The target was the lysozyme inhibitor LprI-like N-terminal domain-containing protein from Yersiniaceae.

Target sequence: MRMRIVALPLIFSAFFSTSPLAADKPESNCLQTAQNQAELNDCAAQTYKNADGEMNKSYKKVMDTLKSSPEKSKALLQAQRAWLKFRDADCAFLSSNSAGGSINAMNNALCLSERTTERTNSLNKIKKCDMGDPECQ

Starting minibinder sequence: DEDEEEEEEELEEVARRVRRFIRSLRRLAKKAERGTAAFLELFIRSLQNAIFVSETPEELKEMAVELHEEKAKHMDPDIRKKVLKIFEEELEN

Predicted complex (target, then binder):
Amino acid sequence: MRMRIVALPLIFSAFFSTSPLAADKPESNCLQTAQNQAELNDCAAQTYKNADGEMNKSYKKVMDTLKSSPEKSKALLQAQRAWLKFRDADCAFLSSNSAGGSINAMNNALCLSERTTERTNSLNKIKKCDMGDPECQ
Amino acid sequence: DEDEEEEEEELEEVARRVRRFIRSLRRLAKKAERGTAAFLELFIRSLQNAIFVSETPEELKEMAVELHEEKAKHMDPDIRKKVLKIFEEELEN
């Protein structure tokens, strides 16, 4: 046996359980090292928290570049509101097969994280275009 | 103009109520088992984002209600009841 998995010290739960900074492990790596559903939910929640923070930073930076145009600022705010409602509804739908229980929380958070990272990339592209980046066409 | 200033003050009042709701959810999360705590952190994050992007007091209220209704579908009954009570205290009254 077979359970030679025990010979893989990288899954040494002692390594991760002894860290008072377990919340500091990289989000993508924590999905691979988690040993139960509660740890997976923690990882997914932290991944979304970080992605949401990055999106809000990017959103603020774009809004800062639009300060001199109230019409563009309002249009971006309206777009962001509509997108947030879409993201939440879309991820609720996509995770609905796991509705109820702790698996739903993980699946929902991972969907939110992925969509939020995509939005961050879109916001960063908008910032470049507003500054005259020729790649934006 | 005074209508726009009044609305901004009302928005900040609603935001303060949402922040109180968030603080109560954090206290609940500290007492909850790990899976419930992770779920409540997701809810807290969504509420913080609603404060950030809302332009009017009605928009923030609407987003907070919609977030609570969506999240409630996935809470176990004991947590759902506690969260509903806090929501009513901070946002409906």

All structures and binding effects described here were predicted computationally, and none was measured in an experiment.

The first substitution, E55->H, greatly weakened predicted affinity for the target. In the starting design, which served as the parent, E55 lay in a binder loop and rested against target L77. The histidine variant could not be placed reliably on the target, so its contacts were unknown. A rigid ring may have fitted beside L77 less well than the flexible glutamate.

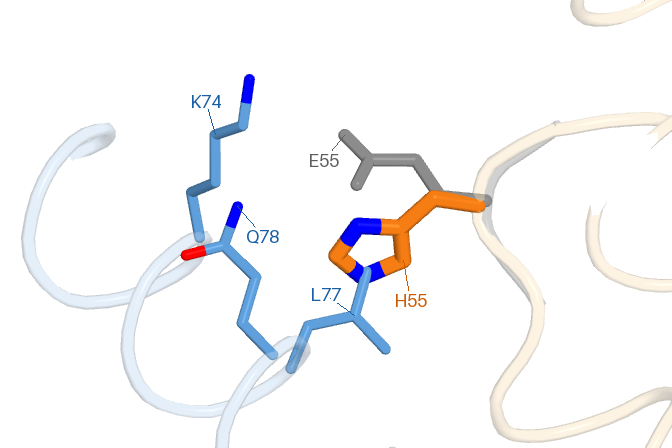
E55->H overlaid on the parent's pose near target K74, L77 and Q78, with the old side chain in gray, the new in orange and target residues in blue. The close-ups each come from a single predicted structure, whose polar contacts are dashed; the text goes by what most predictions agree on, which may be fewer bonds.

The predicted effect of V53->L on binding, judged against the parent, was a reduction. V53, on binder helix 2, packed against target R81 and L84, and no dependable complex emerged with leucine. Both residues are hydrophobic, so the loss suggested a site shaped for the shorter, beta-branched valine.

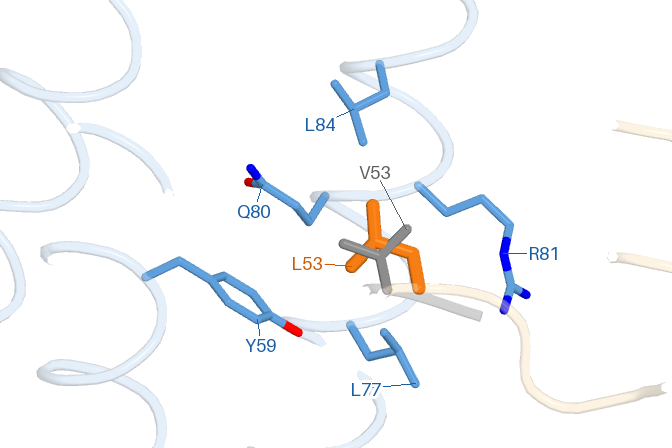
V53->L with target Y59, L77, Q80, R81 and L84.

For E59->R, computed binding was sharply down. E59, on binder helix 3, lay against target R81 and formed a salt bridge with it. The variant had no well-defined binding mode, plausibly because arginine replaced an attractive charge pair with two neighboring positive charges.

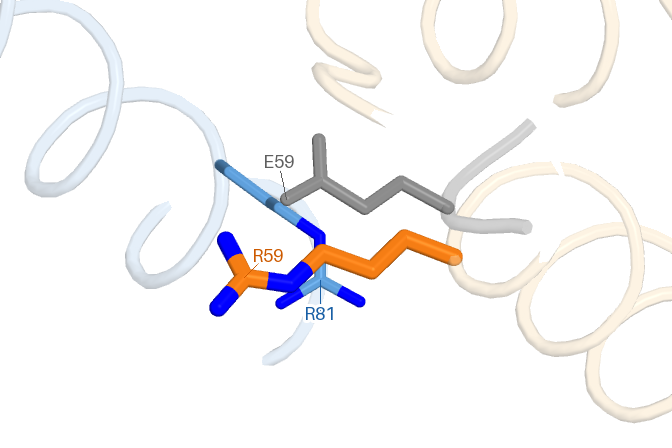
E59->R beside target R81.

At the same position, E59->M made the binder bind the target worse in the prediction. Methionine could in principle pack along target R81 but cannot form the salt bridge, and its placement was again uncertain. The loss was milder than with arginine, consistent with a preference for negative over neutral, and neutral over positive, at this site.

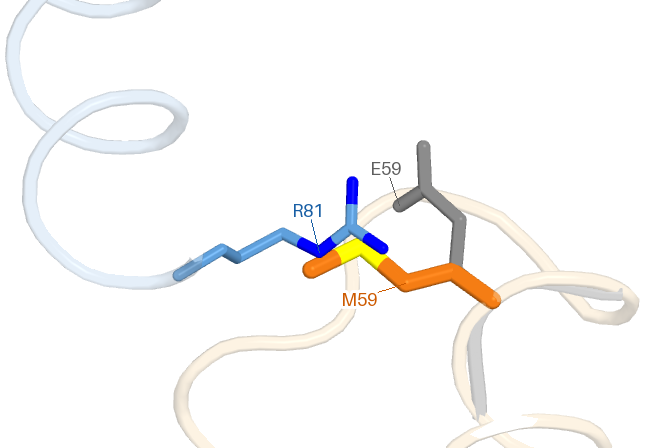
E59->M overlaid on the parent's pose beside target R81.

Once R45->N was in place, the binder was predicted to bind far more loosely. R45, on binder helix 2, stretched across target Y48 and K49 and formed a salt bridge with target D52, despite lying near the like charge of K49. No reliable complex was obtained with asparagine, which may have been too short and polar to cover this surface. The starting design remained the parent.

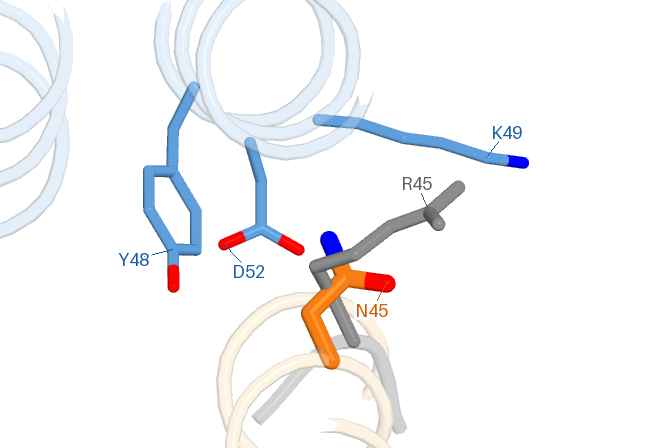
R45->N with target Y48, K49 and D52.

With E70->N, the design was predicted to rank above the parent as a binder, and it became the new parent. Both side chains at this helix 3 position touched target A92, but in the variant binder M63 also met target K85, and binder L67 met target D88. Removing a negative charge near D88 may have let the helix settle closer to the target.

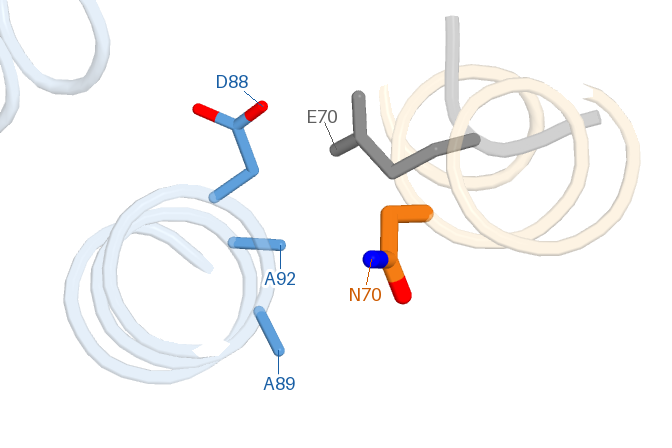
E70->N with target D88, A89 and A92.

The substitution L67->F weakened predicted affinity and was not kept. L67, on binder helix 3, had rested on target D88, whereas phenylalanine found no consistent partner and the binder shifted position. Binder F52 gained contacts with target L77, Q80 and R81, but binder N49 lost its hydrogen bonds to target D52 and N56, and binder R45 no longer packed against D52. This parent apparently could not accommodate the ring without displacing helix 2.

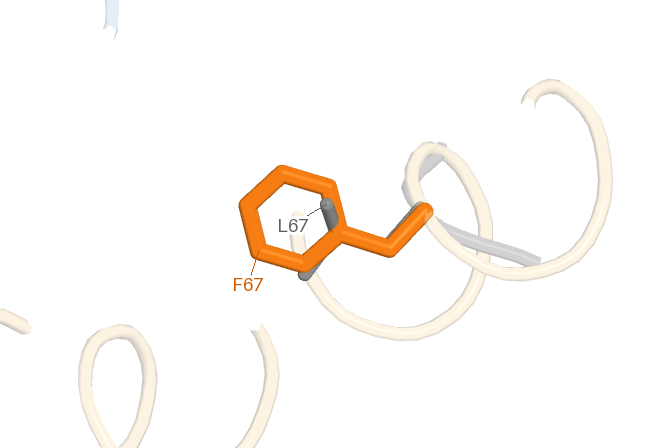
L67->F with the parent overlaid on the variant's pose and no target residue near enough to draw.

The effect of M63->A on modelled binding was a large reduction. M63, on binder helix 3, packed against target R81 and K85, and the alanine variant had no trustworthy placement. Arginine and lysine carry long hydrocarbon stems beneath their charges, and methionine probably covered these in a way that a lone methyl group could not.

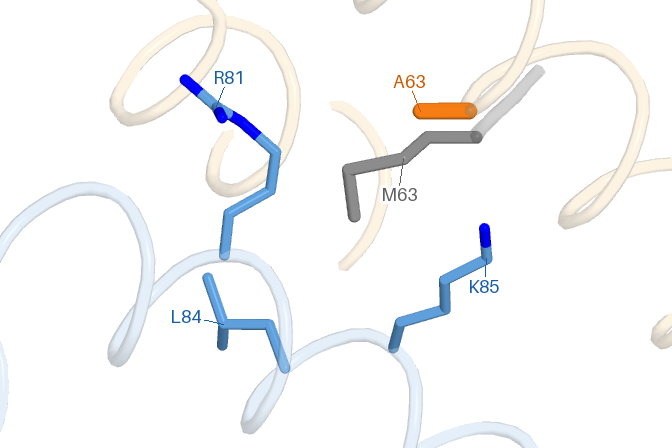
M63->A with target R81, L84 and K85.

For E55->R, predicted binding was steeply down. The binder's loop glutamate had touched target L77, and no reliable contacts could be assigned to arginine. Since histidine had also fared badly, the negative charge may have mattered near basic target residues such as K74, although the parent showed no salt bridge at this position.

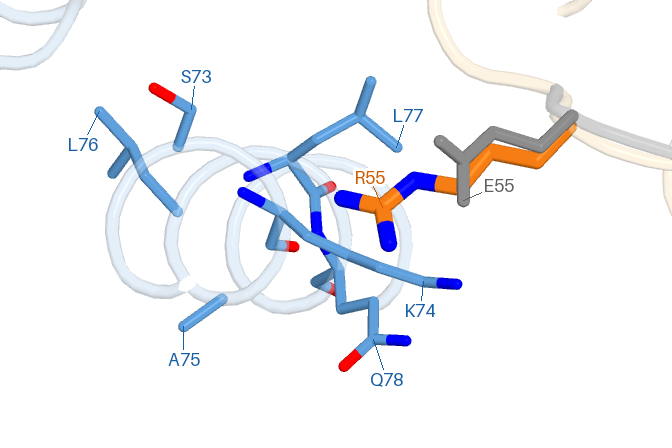
E55->R overlaid on the parent's pose beside target residues S73 to Q78.

L42->N made the binder bind the target better in the prediction and was carried forward. Leucine, on binder helix 2, had contacted target A45, Y48, N108 and A109. Asparagine kept only Y48, while binder V53 gained a contact with target Q80. The reduced local packing did not itself explain the improvement, though a smaller, more polar residue may have allowed the helix to seat better.

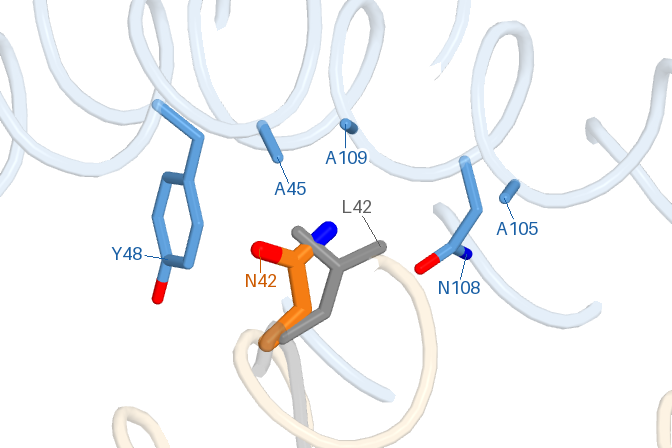
L42->N with target A45, Y48, A105, N108 and A109.

Once L67->F was introduced into this new parent, the binder was predicted to bind more tightly, and the substitution was kept. Phenylalanine retained leucine's contact with target D88 and also reached the hydrophobic target L84. Binder N70 gained a hydrogen bond and binder K71 a salt bridge, both with D88, while binder F39 met target N108. The two parents that received L67->F differed only at position 42, so a change on helix 2 had reversed the effect of one on helix 3.

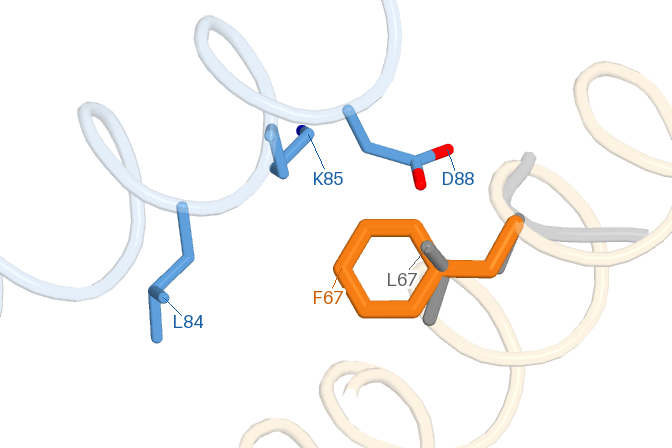
L67->F with target L84, K85 and D88.

With F67->Q, the design was expected to rank far below the parent as a binder. The ring had covered target L84 and D88, and glutamine yielded no credible docked arrangement. A flexible polar side chain was probably a poor replacement for the broad nonpolar face against L84.

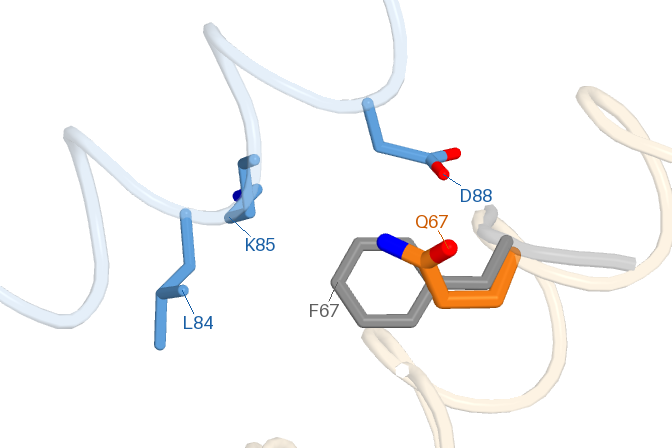
F67->Q overlaid on the parent's pose near target L84, K85 and D88.

The substitution N42->Y greatly weakened computed affinity. Tyrosine kept asparagine's contact with target Y48, added packing against target N108 and L112, and hydrogen-bonded to N108. Elsewhere, binder R45 exchanged packing against target D52 for a salt bridge, and binder E59 and N70 lost their packing against target R81 and A92, respectively. The bulky ring may have propped the binder away from the target, gaining local contacts at the expense of the wider interface.

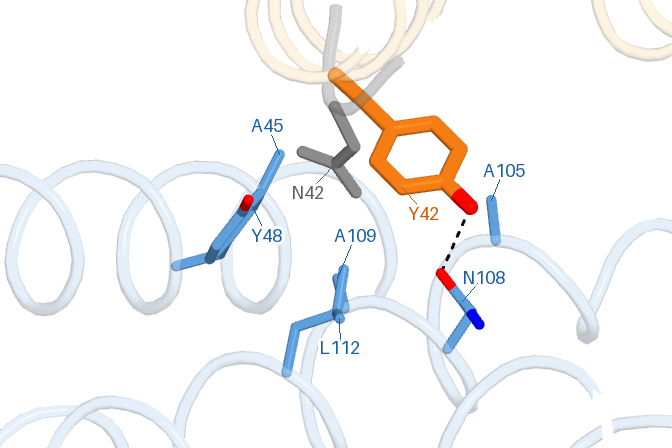
N42->Y with target A45, Y48, A105, N108, A109 and L112.

The predicted effect of H74->N, judged against the parent, was an improvement, and it was carried forward. On binder helix 3, asparagine preserved histidine's hydrogen bond to the target A92 backbone, its main-chain bond with target G100 and its packing against target A99 and N104. It gave up packing against target S95 and S96 and a hydrogen bond to N104, but formed one to S95. Among other shifts, binder N42 gained a hydrogen bond to the target A105 backbone and binder S46 one to target D88, while binder E66 lost its salt bridge with target K85. The compact amide may have better suited this polar junction of helix and loop.

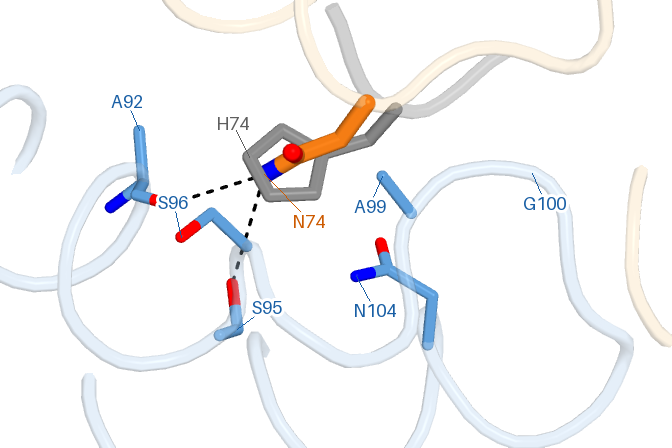
H74->N with target A92, S95, S96, A99, G100 and N104.

For E33->D, predicted binding was essentially flat, and the parent was retained. Neither residue at this binder loop position made lasting contact with the target, so shortening the side chain while keeping its charge presumably left the interface undisturbed.

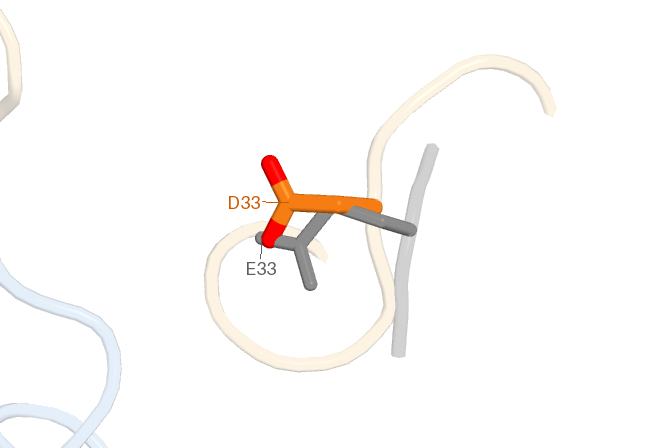
E33->D, with no target residue close enough to be shown.

S46->E made the binder bind the target worse in the prediction and was not kept. Serine, on binder helix 2, had hydrogen-bonded to target D88. Glutamate instead formed a hydrogen bond with target Y48 and a salt bridge with target R87, but brought its negative charge close to D88. Other contacts rearranged, with binder F52 leaving target N56. Repulsion from D88 and loss of the serine bond probably outweighed the new pairings.

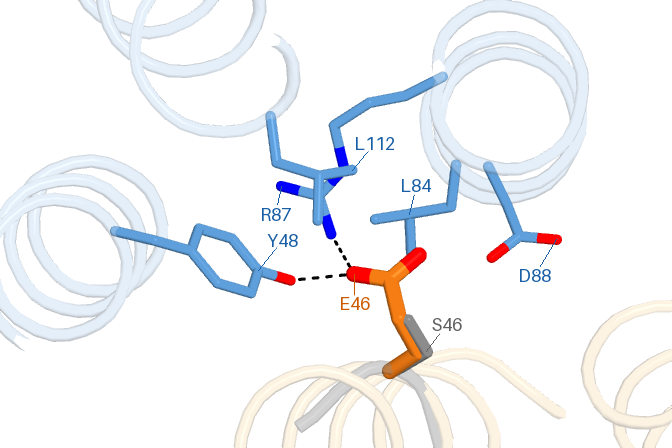
S46->E with target Y48, L84, R87, D88 and L112.

Once N42->G, R45->I and F52->M were introduced together on helix 2, the binder was predicted to bind more tightly, and all three were kept. Glycine only grazed target Y48 and lacked asparagine's hydrogen bond to the target A105 backbone. Isoleucine covered target Y48, K49 and D52 as arginine had, without a positive charge near K49, and methionine preserved phenylalanine's contacts with target N56 and Y59. Binder F39 and F67 gained packing against target N108 and K85, respectively, and binder N74 switched a hydrogen bond from target S95 to N104. No single substitution could be credited, although the result suggested that position 45 needed packing more than charge.

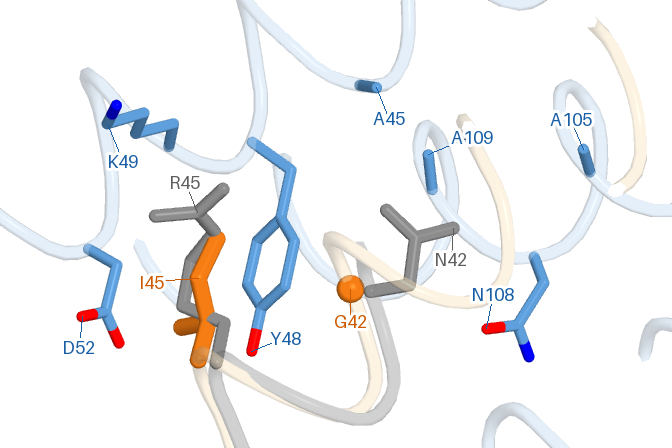
R45->I and N42->G with target A45, Y48, K49, D52, A105, N108 and A109.

This last variant was the best overall. It differed from the starting design by L42->G, R45->I, F52->M, L67->F, E70->N and H74->N, and was predicted to bind far better, with a confidently modelled interface.

Final sequence: DEDEEEEEEELEEVARRVRRFIRSLRRLAKKAERGTAAFLEGFIISLQNAIMVSETPEELKEMAVEFHENKAKNMDPDIRKKVLKIFEEELEN

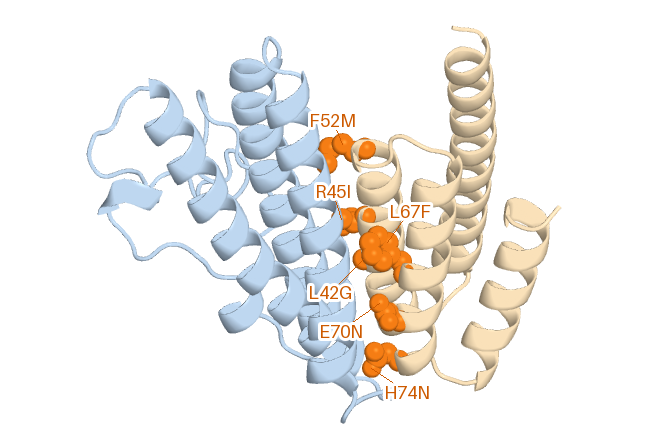
The whole final complex, with the target in pale blue, the binder in pale orange and side chains that differ from the start as orange spheres.

Taken together, the predictions favored a binder that met target R81 and K85 with both acidic side chains (binder E59, E62 and E66) and nonpolar packing. That packing, which extended over target L84, came from a compact valine at binder position 53, a long methionine at 63 and a phenylalanine at 67, the last helpful only after L42 had been replaced. On helix 2, the favored design had hydrophobic I45 over target Y48 and K49, M52 against target Y59, and N49 hydrogen-bonded to target D52 and N56. The following loop kept E55 against target L77. Neutral amides were preferred at binder positions 70 and 74, with N70 and K71 engaging target D88, and N74 bonding to target A92, G100 and N104.

The predictions disfavored a bulky residue at binder position 42, histidine or arginine at 55, loss of the acid at 59, leucine at 53, truncation at 63, asparagine at 45, glutamine at 67, and glutamate near target D88 at 46 or 70. They appeared to reward side chains that let both helices sit well on the target more than those that simply added local contacts.